Side-chain swaps in a minibinder against L-rhamnose mutarotase

The binder covered a largely helical surface of L-rhamnose mutarotase from Eubacteriales, where aspartates and glutamates lay among a few basic residues and small alanines and serines. None of the binders was made or assayed, and all structures and binding effects are computed predictions.

Target sequence: MKRTGIYFEVRENKREAYIQAHENIWPEMREVLNEAGIRNYSIWNLGRKLFAYYETDDEERMQAVLDSSKVYADWRERMEEFVYIEETAGRKEWPMELVFFNQGEEKEVL

Starting minibinder, 92 residues: GRRRRSGLSPEEDKEERLEKARERRERRQARVARARERANAMYQKAEDEFEEGSDEWNTYMDMASTAMANADKLEKLFNEDYKKAEAAILAS

Backbone model:
Amino acid sequence: MKRTGIYFEVRENKREAYIQAHENIWPEMREVLNEAGIRNYSIWNLGRKLFAYYETDDEERMQAVLDSSKVYADWRERMEEFVYIEETAGRKEWPMELVFFNQGEEKEVL
Amino acid sequence: GRRRRSGLSPEEDKEERLEKARERRERRQARVARARERANAMYQKAEDEFEEGSDEWNTYMDMASTAMANADKLEKLFNEDYKKAEAAILAS
């Protein structure tokens, strides 16, 4: 299991549109995430800051699926309107370091 | 002639749209190149780390060949998109 965190930023005045785009995520984009084996994908926002988190068991397979997906390519192009993905004036996506993880366990109720 | 809200002449507007289409094509070509690089890395890992014909070697070779085929299909789809976009702009 690999756990990945990514920091990136929303463009000025694009926060609400970015949120709405995800509320209306394409069904075919959800299928790409499933095919890629991306699990527990979440995106968190504070002001202009965005933090994405996801898990995968096979990062090589995940990247191969994403790199070859036209749906994913189109979704990334759509996201360029809202967020900094490619480097622009020193802004892009940055990998984050995982510094702590606790695997919770469901306790049996007695 | 048609005037656009940006103050460009029809010819200047058409050229701007063509330039944007070419930039999109370049980004898509870069995505295909990355897909091929990933497939080639899988071939290289199979050759470097596993005995030819082993289960692991076969797994990486199969992943690599599938990834390469998918990159070729993606490239064809992107080329079709570009040709349609270019034709639509030139006809406008």
């Amino acid at each position: 299991m690999k756990r990945t965190g990514i920091y990136f930023e929303v463009r000025e005045n694009k926060r609400e549109a970015y949120i709405q785009a995800h509320e209306n995520i394409w069904p075919e984009m959800r299928e790409v995430l499933n095919e890629a084996g991306i699990r527990n994908y979440s995106i968190w926002n504070l002001g202009r800051k965005l933090f994405a988190y996801y898990e995968t068991d096979d990062e090589e397979r995940m990247q191969a699926v994403l790199d070859s997906s036209k749906v994913y390519a189109d979704w990334r192009e759509r996201m360029e309107e809202f967020v900094y993905i490619e480097e622009t004036a020193g802004r892009k996506e940055w990998p984050m370091e995982l510094v702590f993880f606790n695997q919770g366990e469901e306790k049996e109720v007695l | 002639g048609r005037r656009r809200r940006s103050g460009l002449s029809p010819e200047e507007d058409k050229e701007e749209r063509l330039e944007k289409a070419r930039e999109r094509r370049e980004r898509r070509q870069a995505r295909v190149a990355r897909a091929r690089e990933r497939a080639n890395a899988m071939y290289q890992k199979a050759e470097d780390e596993f005995e030819e014909g082993s289960d692991e070697w076969n797994t990486y070779m199969d992943m690599a060949s599938t990834a390469m085929a998918n990159a070729d299909k993606l490239e064809k789809l992107f080329n079709e998109d570009y040709k349609k976009a270019e034709a639509a702009i030139l006809a406008s």

The starting design met the target with its second and third helices. On helix 2, binder Arg24 and Arg28 formed salt bridges with target Glu77, and Arg28 also reached target Asp74. Further along, binder Arg38 paired with target Asp67, and binder Lys45 with target Glu60. On helix 3, binder Tyr60 hydrogen-bonded to that same glutamate, while binder Leu74, Leu77, Phe78 and Asp81 gathered around target Lys70. Every swap was made in the binder, and each candidate was compared with its parent, the best design up to that point.

The first candidate, Ala35Asn on helix 2, ranked far worse than the starting design. The alanine had rested against target Asp67, whereas the variant could not be placed on the target with confidence. A larger, polar amide may not have fitted the space that a methyl group had filled.

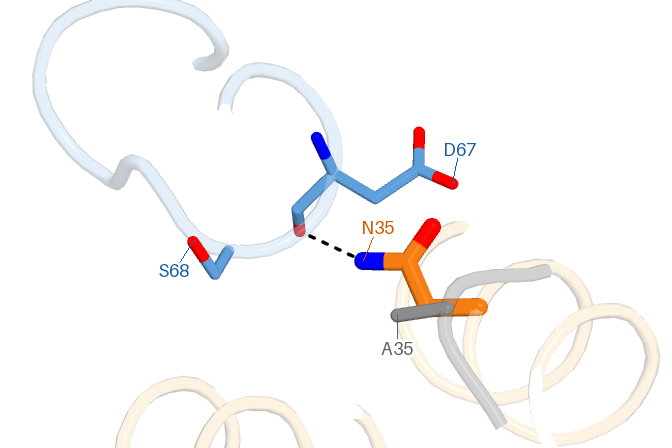
Ala35Asn beside target Asp67 and Ser68, with the old side chain in gray, the new one in orange and target residues in blue. Each close-up shows one of several predicted models, with close polar atoms joined by dashes; the text follows the consensus of the predictions, so the two can differ.

Leu74Trp, on helix 3, sharply reduced predicted binding. The leucine had packed against target Ser68 and Lys70, and with tryptophan no reliable arrangement of the complex emerged. Both side chains are hydrophobic, so the size and shape of the indole were the likelier difficulty.

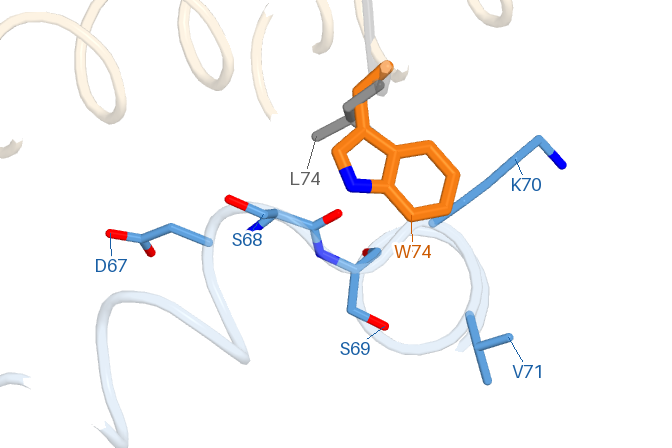
Leu74Trp laid onto the parent's pose, with target residues Asp67 through Val71.

With Asn70Glu, a turn earlier on helix 3, the design was much less likely to bind, by the model. The asparagine had only grazed target Ser68, and the variant's position was too uncertain to assign contacts. That light touch explained little, although a new negative charge could have been unwelcome on so acidic a surface.

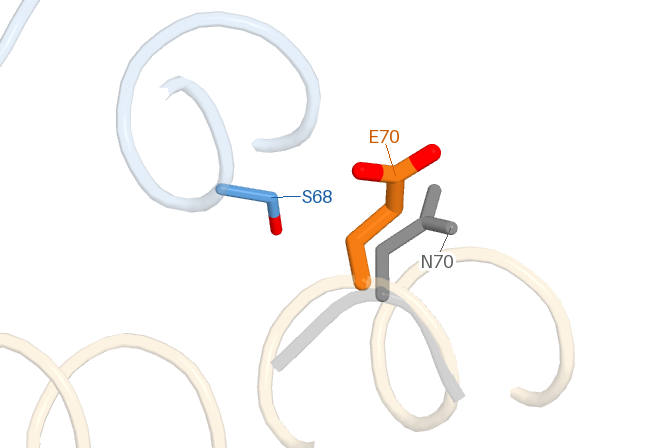
Asn70Glu superimposed on the parent's pose, next to target Ser68.

Arg27Ser/Arg38Ala/Phe78Met was predicted to destabilize the complex severely. In the parent, binder Arg27 had no lasting contact, but Arg38 lay across target Gln63, Ala64 and Asp67, forming a salt bridge with the aspartate. Binder Phe78 leaned on target Lys70 and Ala73. The variant had no well-defined binding mode. Losing the arginine's charge and reach or the aromatic packing could each have mattered, and the swaps were not separated.

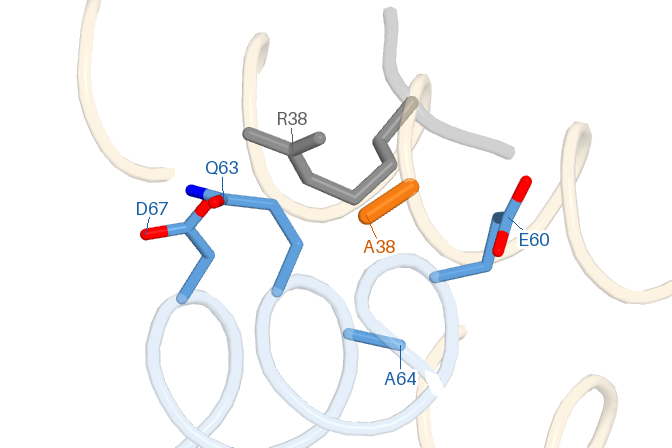
The Arg38Ala swap with target Glu60, Gln63, Ala64 and Asp67.

Lys45Phe, on helix 2, ranked far below the parent, which was still the starting design. The lysine had formed a salt bridge with target Glu60, and the variant could not be docked convincingly. A phenyl ring offers a carboxylate neither a positive charge nor a conventional hydrogen bond, which plausibly accounted for the loss.

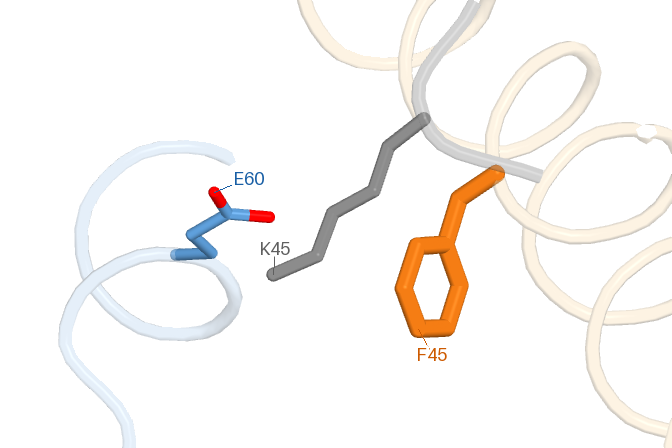
Lys45Phe and target Glu60.

Lys20Arg/Ala69Gln/Leu77Glu left predicted binding essentially unchanged, and the parent was retained. Binder positions 20 and 69 made no consistent contact before or after. The new glutamate lay against target Lys70 as the leucine had, but formed no salt bridge with it despite the opposite charges.

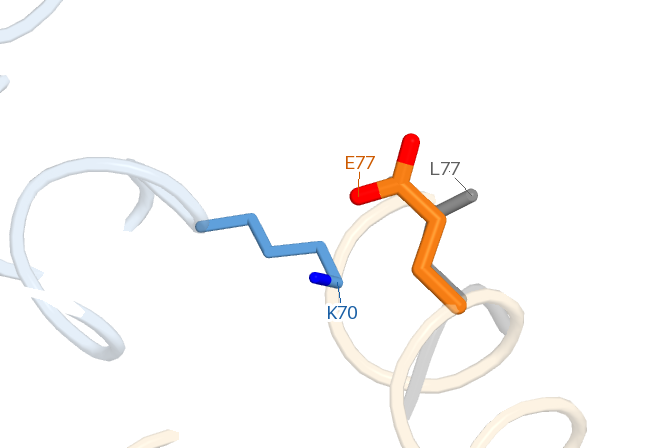
The Leu77Glu swap beside target Lys70.

Arg31Tyr, on helix 2, made binding far less likely, by the model. The arginine had packed against target Ala73 while sitting near the like charge of target Arg76. Tyrosine removed that charge, yet the variant had no trustworthy placement. A rigid ring may have fitted poorly where a flexible chain could bend along the surface.

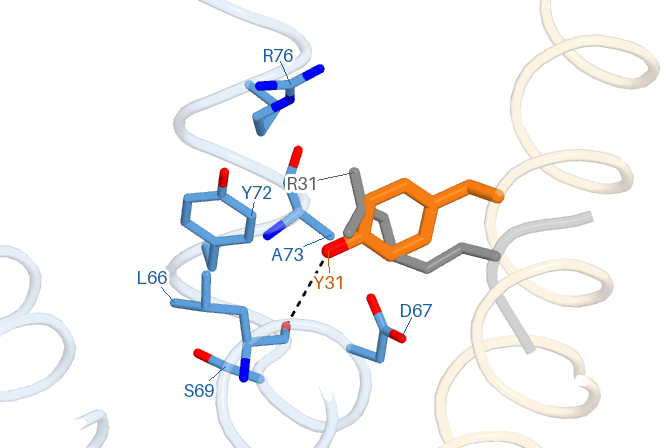
Arg31Tyr among target residues including Asp67, Tyr72, Ala73 and Arg76.

For Arg34Phe, a turn further along, predicted binding fell steeply. The arginine had merely brushed target Asp67, and the variant's binding geometry was uncertain. The contacts did not explain an effect of this size, though an aromatic group may have been ill suited to the polar rim of the interface.

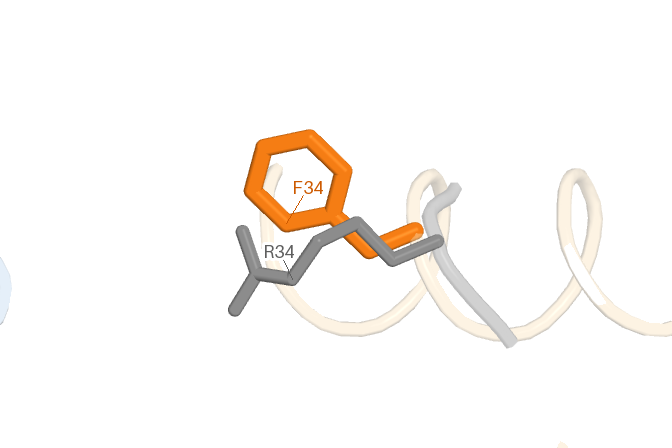
Arg34Phe, with no target residue near enough to be drawn.

Thr59Lys, on helix 3, ranked better and became the new parent. The threonine had made no persistent contact, whereas the lysine formed a salt bridge with Asp58 in a target loop. Its length and positive charge apparently extended the interface to a carboxylate beyond the threonine's reach.

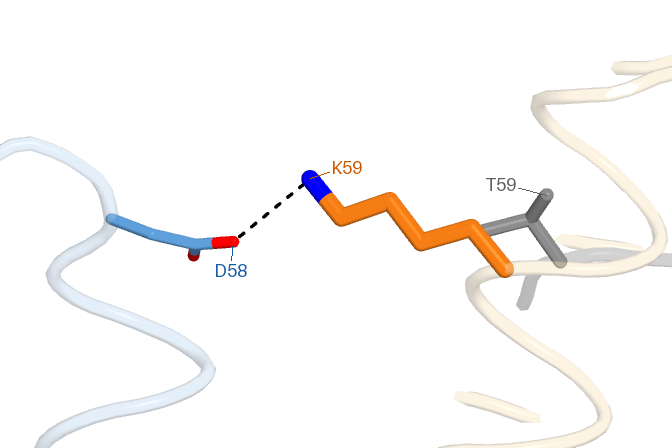
Thr59Lys and target Asp58.

In this new background, Leu74Ala was predicted to destabilize the complex greatly. The leucine had lain against target Ser68 and Lys70, and the alanine variant found no dependable position. Taken with the tryptophan result, this suggested a need for intermediate size, with alanine filling too little space and tryptophan too much.

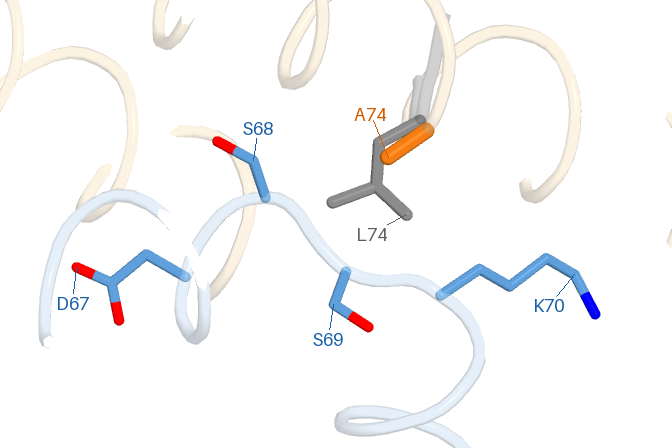
Leu74Ala overlaid on the parent's pose, with target Asp67, Ser68, Ser69 and Lys70.

Lys59Leu reduced predicted binding, so the lysine stayed. The salt bridge to target Asp58 disappeared, and leucine made no regular contact in its place. Elsewhere, binder Met42 stopped packing against target Glu60. Since neither threonine nor leucine engaged the target here, the lysine's advantage probably came from its charge and reach.

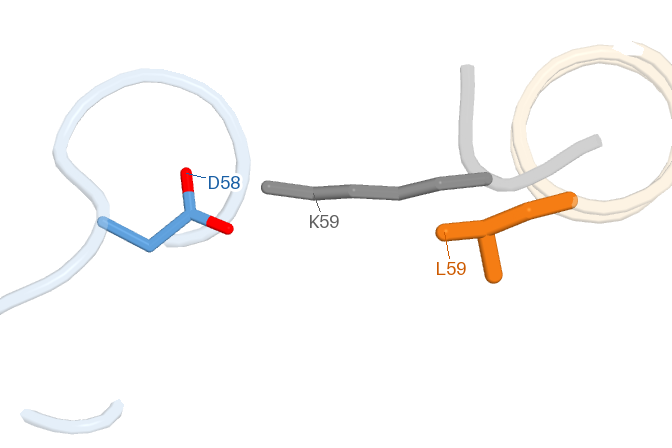
Lys59Leu and target Asp58.

Arg34Gln improved predicted binding and was carried forward alongside Thr59Lys. The arginine's faint touch on target Asp67 was lost, and glutamine had no stable partner. Binder Asn70 now packed against target Ser68, while binder Arg28 lost its salt bridge to target Glu77. The packing of binder Arg38 on target Asp67 and of binder Met42 on target Glu60 was also absent. These shifts did not clearly explain the gain. The contrast with phenylalanine suggested that a neutral, polar side chain suited this rim position, and that removing the charge was not sufficient.

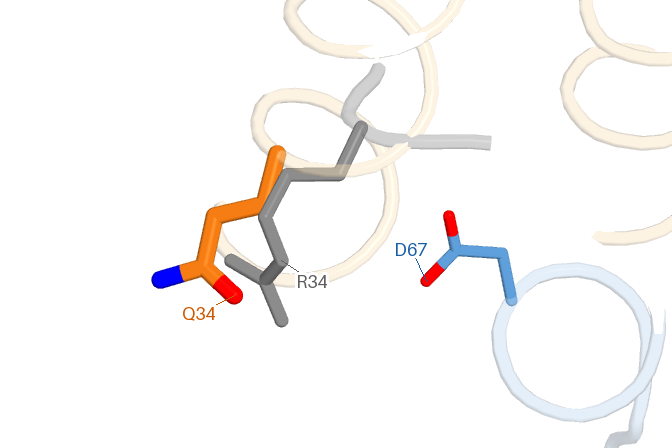
Arg34Gln near target Asp67.

The Ala69Glu candidate ranked about level with the parent and was not adopted. Neither side chain at this helix 3 position kept contact with the target, which probably explained why an added negative charge was tolerated here but not at neighbouring binder position 70.

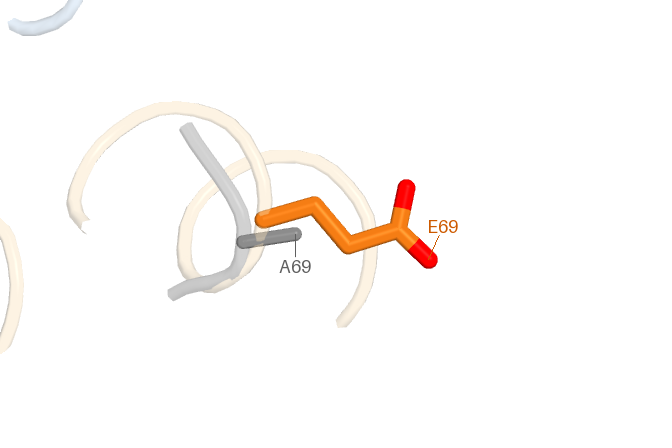
Ala69Glu, with no target residue within drawing distance.

Leu77Glu, this time alone, ranked far worse than the parent. Glutamate packed against target Lys70 as leucine had, and salt bridges even reappeared from binder Arg28 to target Glu77 and from binder Lys45 to target Glu60. The contacts therefore did not account for the drop. The same swap had been tolerated with two companions in an earlier parent, so its effect seemed to depend on the surrounding sequence.

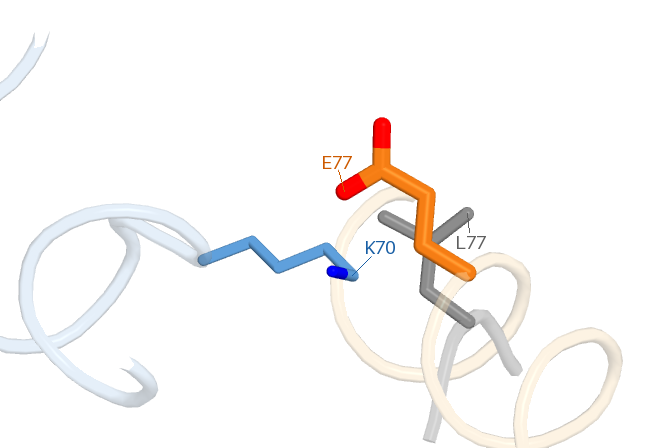
Leu77Glu and target Lys70.

Arg28Asn/Met42Leu/Ala67Leu was predicted to stabilize the complex, and all three swaps passed into the parent. Binder Arg28 had paired with target Asp74 but sat close to the positive charge of target Lys70; the shorter, neutral asparagine only skimmed target Ala73 and Glu77. Binder Leu42 lightly touched target Glu60, where the methionine no longer held a contact. On helix 3, binder Leu67 packed across target Ala64, Asp67 and Ser68, a patch the alanine had not engaged.

Nearby arginines also shifted. Binder Arg24 gained a salt bridge to target Asp74, binder Arg27 came to rest on target Glu86, and binder Arg31 left target Arg76 to pack against target Glu77. Added packing and relief of like-charge repulsion were both plausible contributors, but no swap could be credited individually.

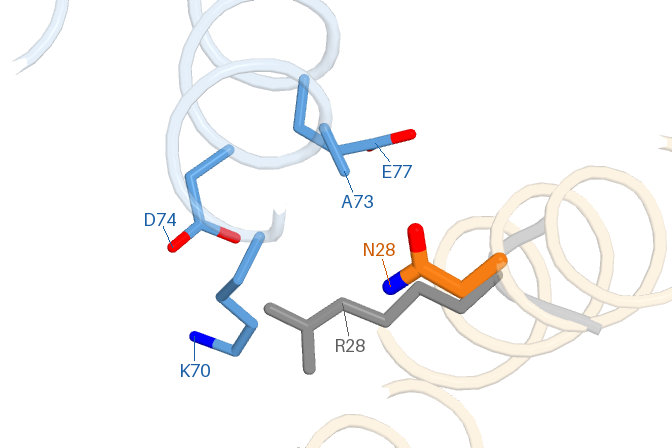
The Arg28Asn swap with target Lys70, Ala73, Asp74 and Glu77.

With Arg24Lys/Lys45Gln/Asn70Phe, predicted binding was greatly reduced. Binder Lys24 still lay against target Glu77 but lacked the arginine's salt bridge to target Asp74. Binder Gln45 scarcely reached target Glu60, with which the lysine had packed and paired. Binder Phe70 stayed against target Ser68 without the asparagine's hydrogen bond. The bridge from binder Lys59 to target Asp58 and the packing of binder Met63 on target Arg61 were lost too. The combined loss of polar contacts offered a likely explanation, though each swap's share was unknown.

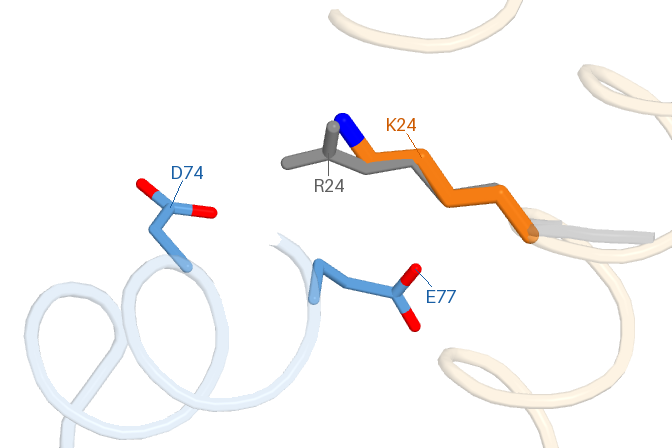
The Arg24Lys swap with target Asp74 and Glu77.

Leu77Asp made no appreciable difference to predicted binding, and the parent kept its leucine. Aspartate packed against target Lys70, as leucine had, with no salt bridge. Acidic residues at this binder position had thus been tolerated in some backgrounds and costly in another, so negative charge alone could not explain the results.

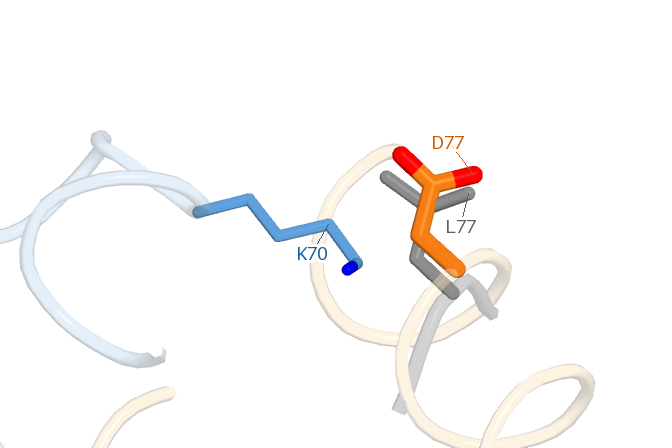
Leu77Asp and target Lys70.

The best design overall carried Arg28Asn/Arg34Gln/Met42Leu/Thr59Lys/Ala67Leu. It ranked far better than the starting design, and its interface was predicted with confidence.

Final sequence: GRRRRSGLSPEEDKEERLEKARERRERNQARVAQARERANALYQKAEDEFEEGSDEWNKYMDMASTLMANADKLEKLFNEDYKKAEAAILAS

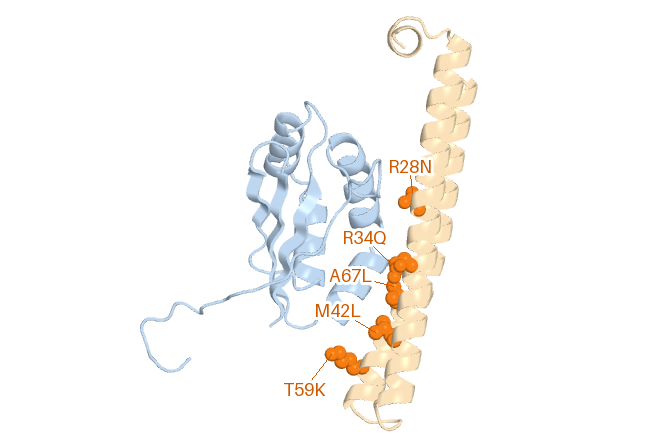
The whole final complex, with the target in pale blue, the binder in pale orange and the side chains that differ from the start as orange spheres.

Overall, the predictions favored long, basic side chains facing the target's carboxylates. At one end of the final interface, binder Arg24 paired with target Asp74, and binder Arg27 and Arg31 with target Glu77. In the middle, binder Arg38 bridged to target Asp67 and hydrogen-bonded to target Gln63. At the other end, binder Lys45 and Tyr60 held target Glu60, and binder Lys59 reached target Asp58. Positive charge was not needed everywhere, since the best design had neutral amides at binder positions 28 and 34, where arginine had approached a target lysine or lacked a firm partner.

Along helix 3, the predictions favored closely fitted packing. Binder Met63 lay on target Arg61, binder Leu67 covered the patch around target Ala64, and binder Asn70 hydrogen-bonded to target Ser68. Binder Leu74, Leu77 and Phe78 gave target Lys70 a nonpolar surround, with binder Asp81 supplying the countercharge. In the binder, the predictions argued against aromatic rings at positions 31, 34 and 45, asparagine in place of the small Ala35, glutamate at position 70, and much larger or smaller residues at position 74. Acidic side chains brought no predicted gain at binder positions 69 and 77, and at the latter they carried a risk of a large loss.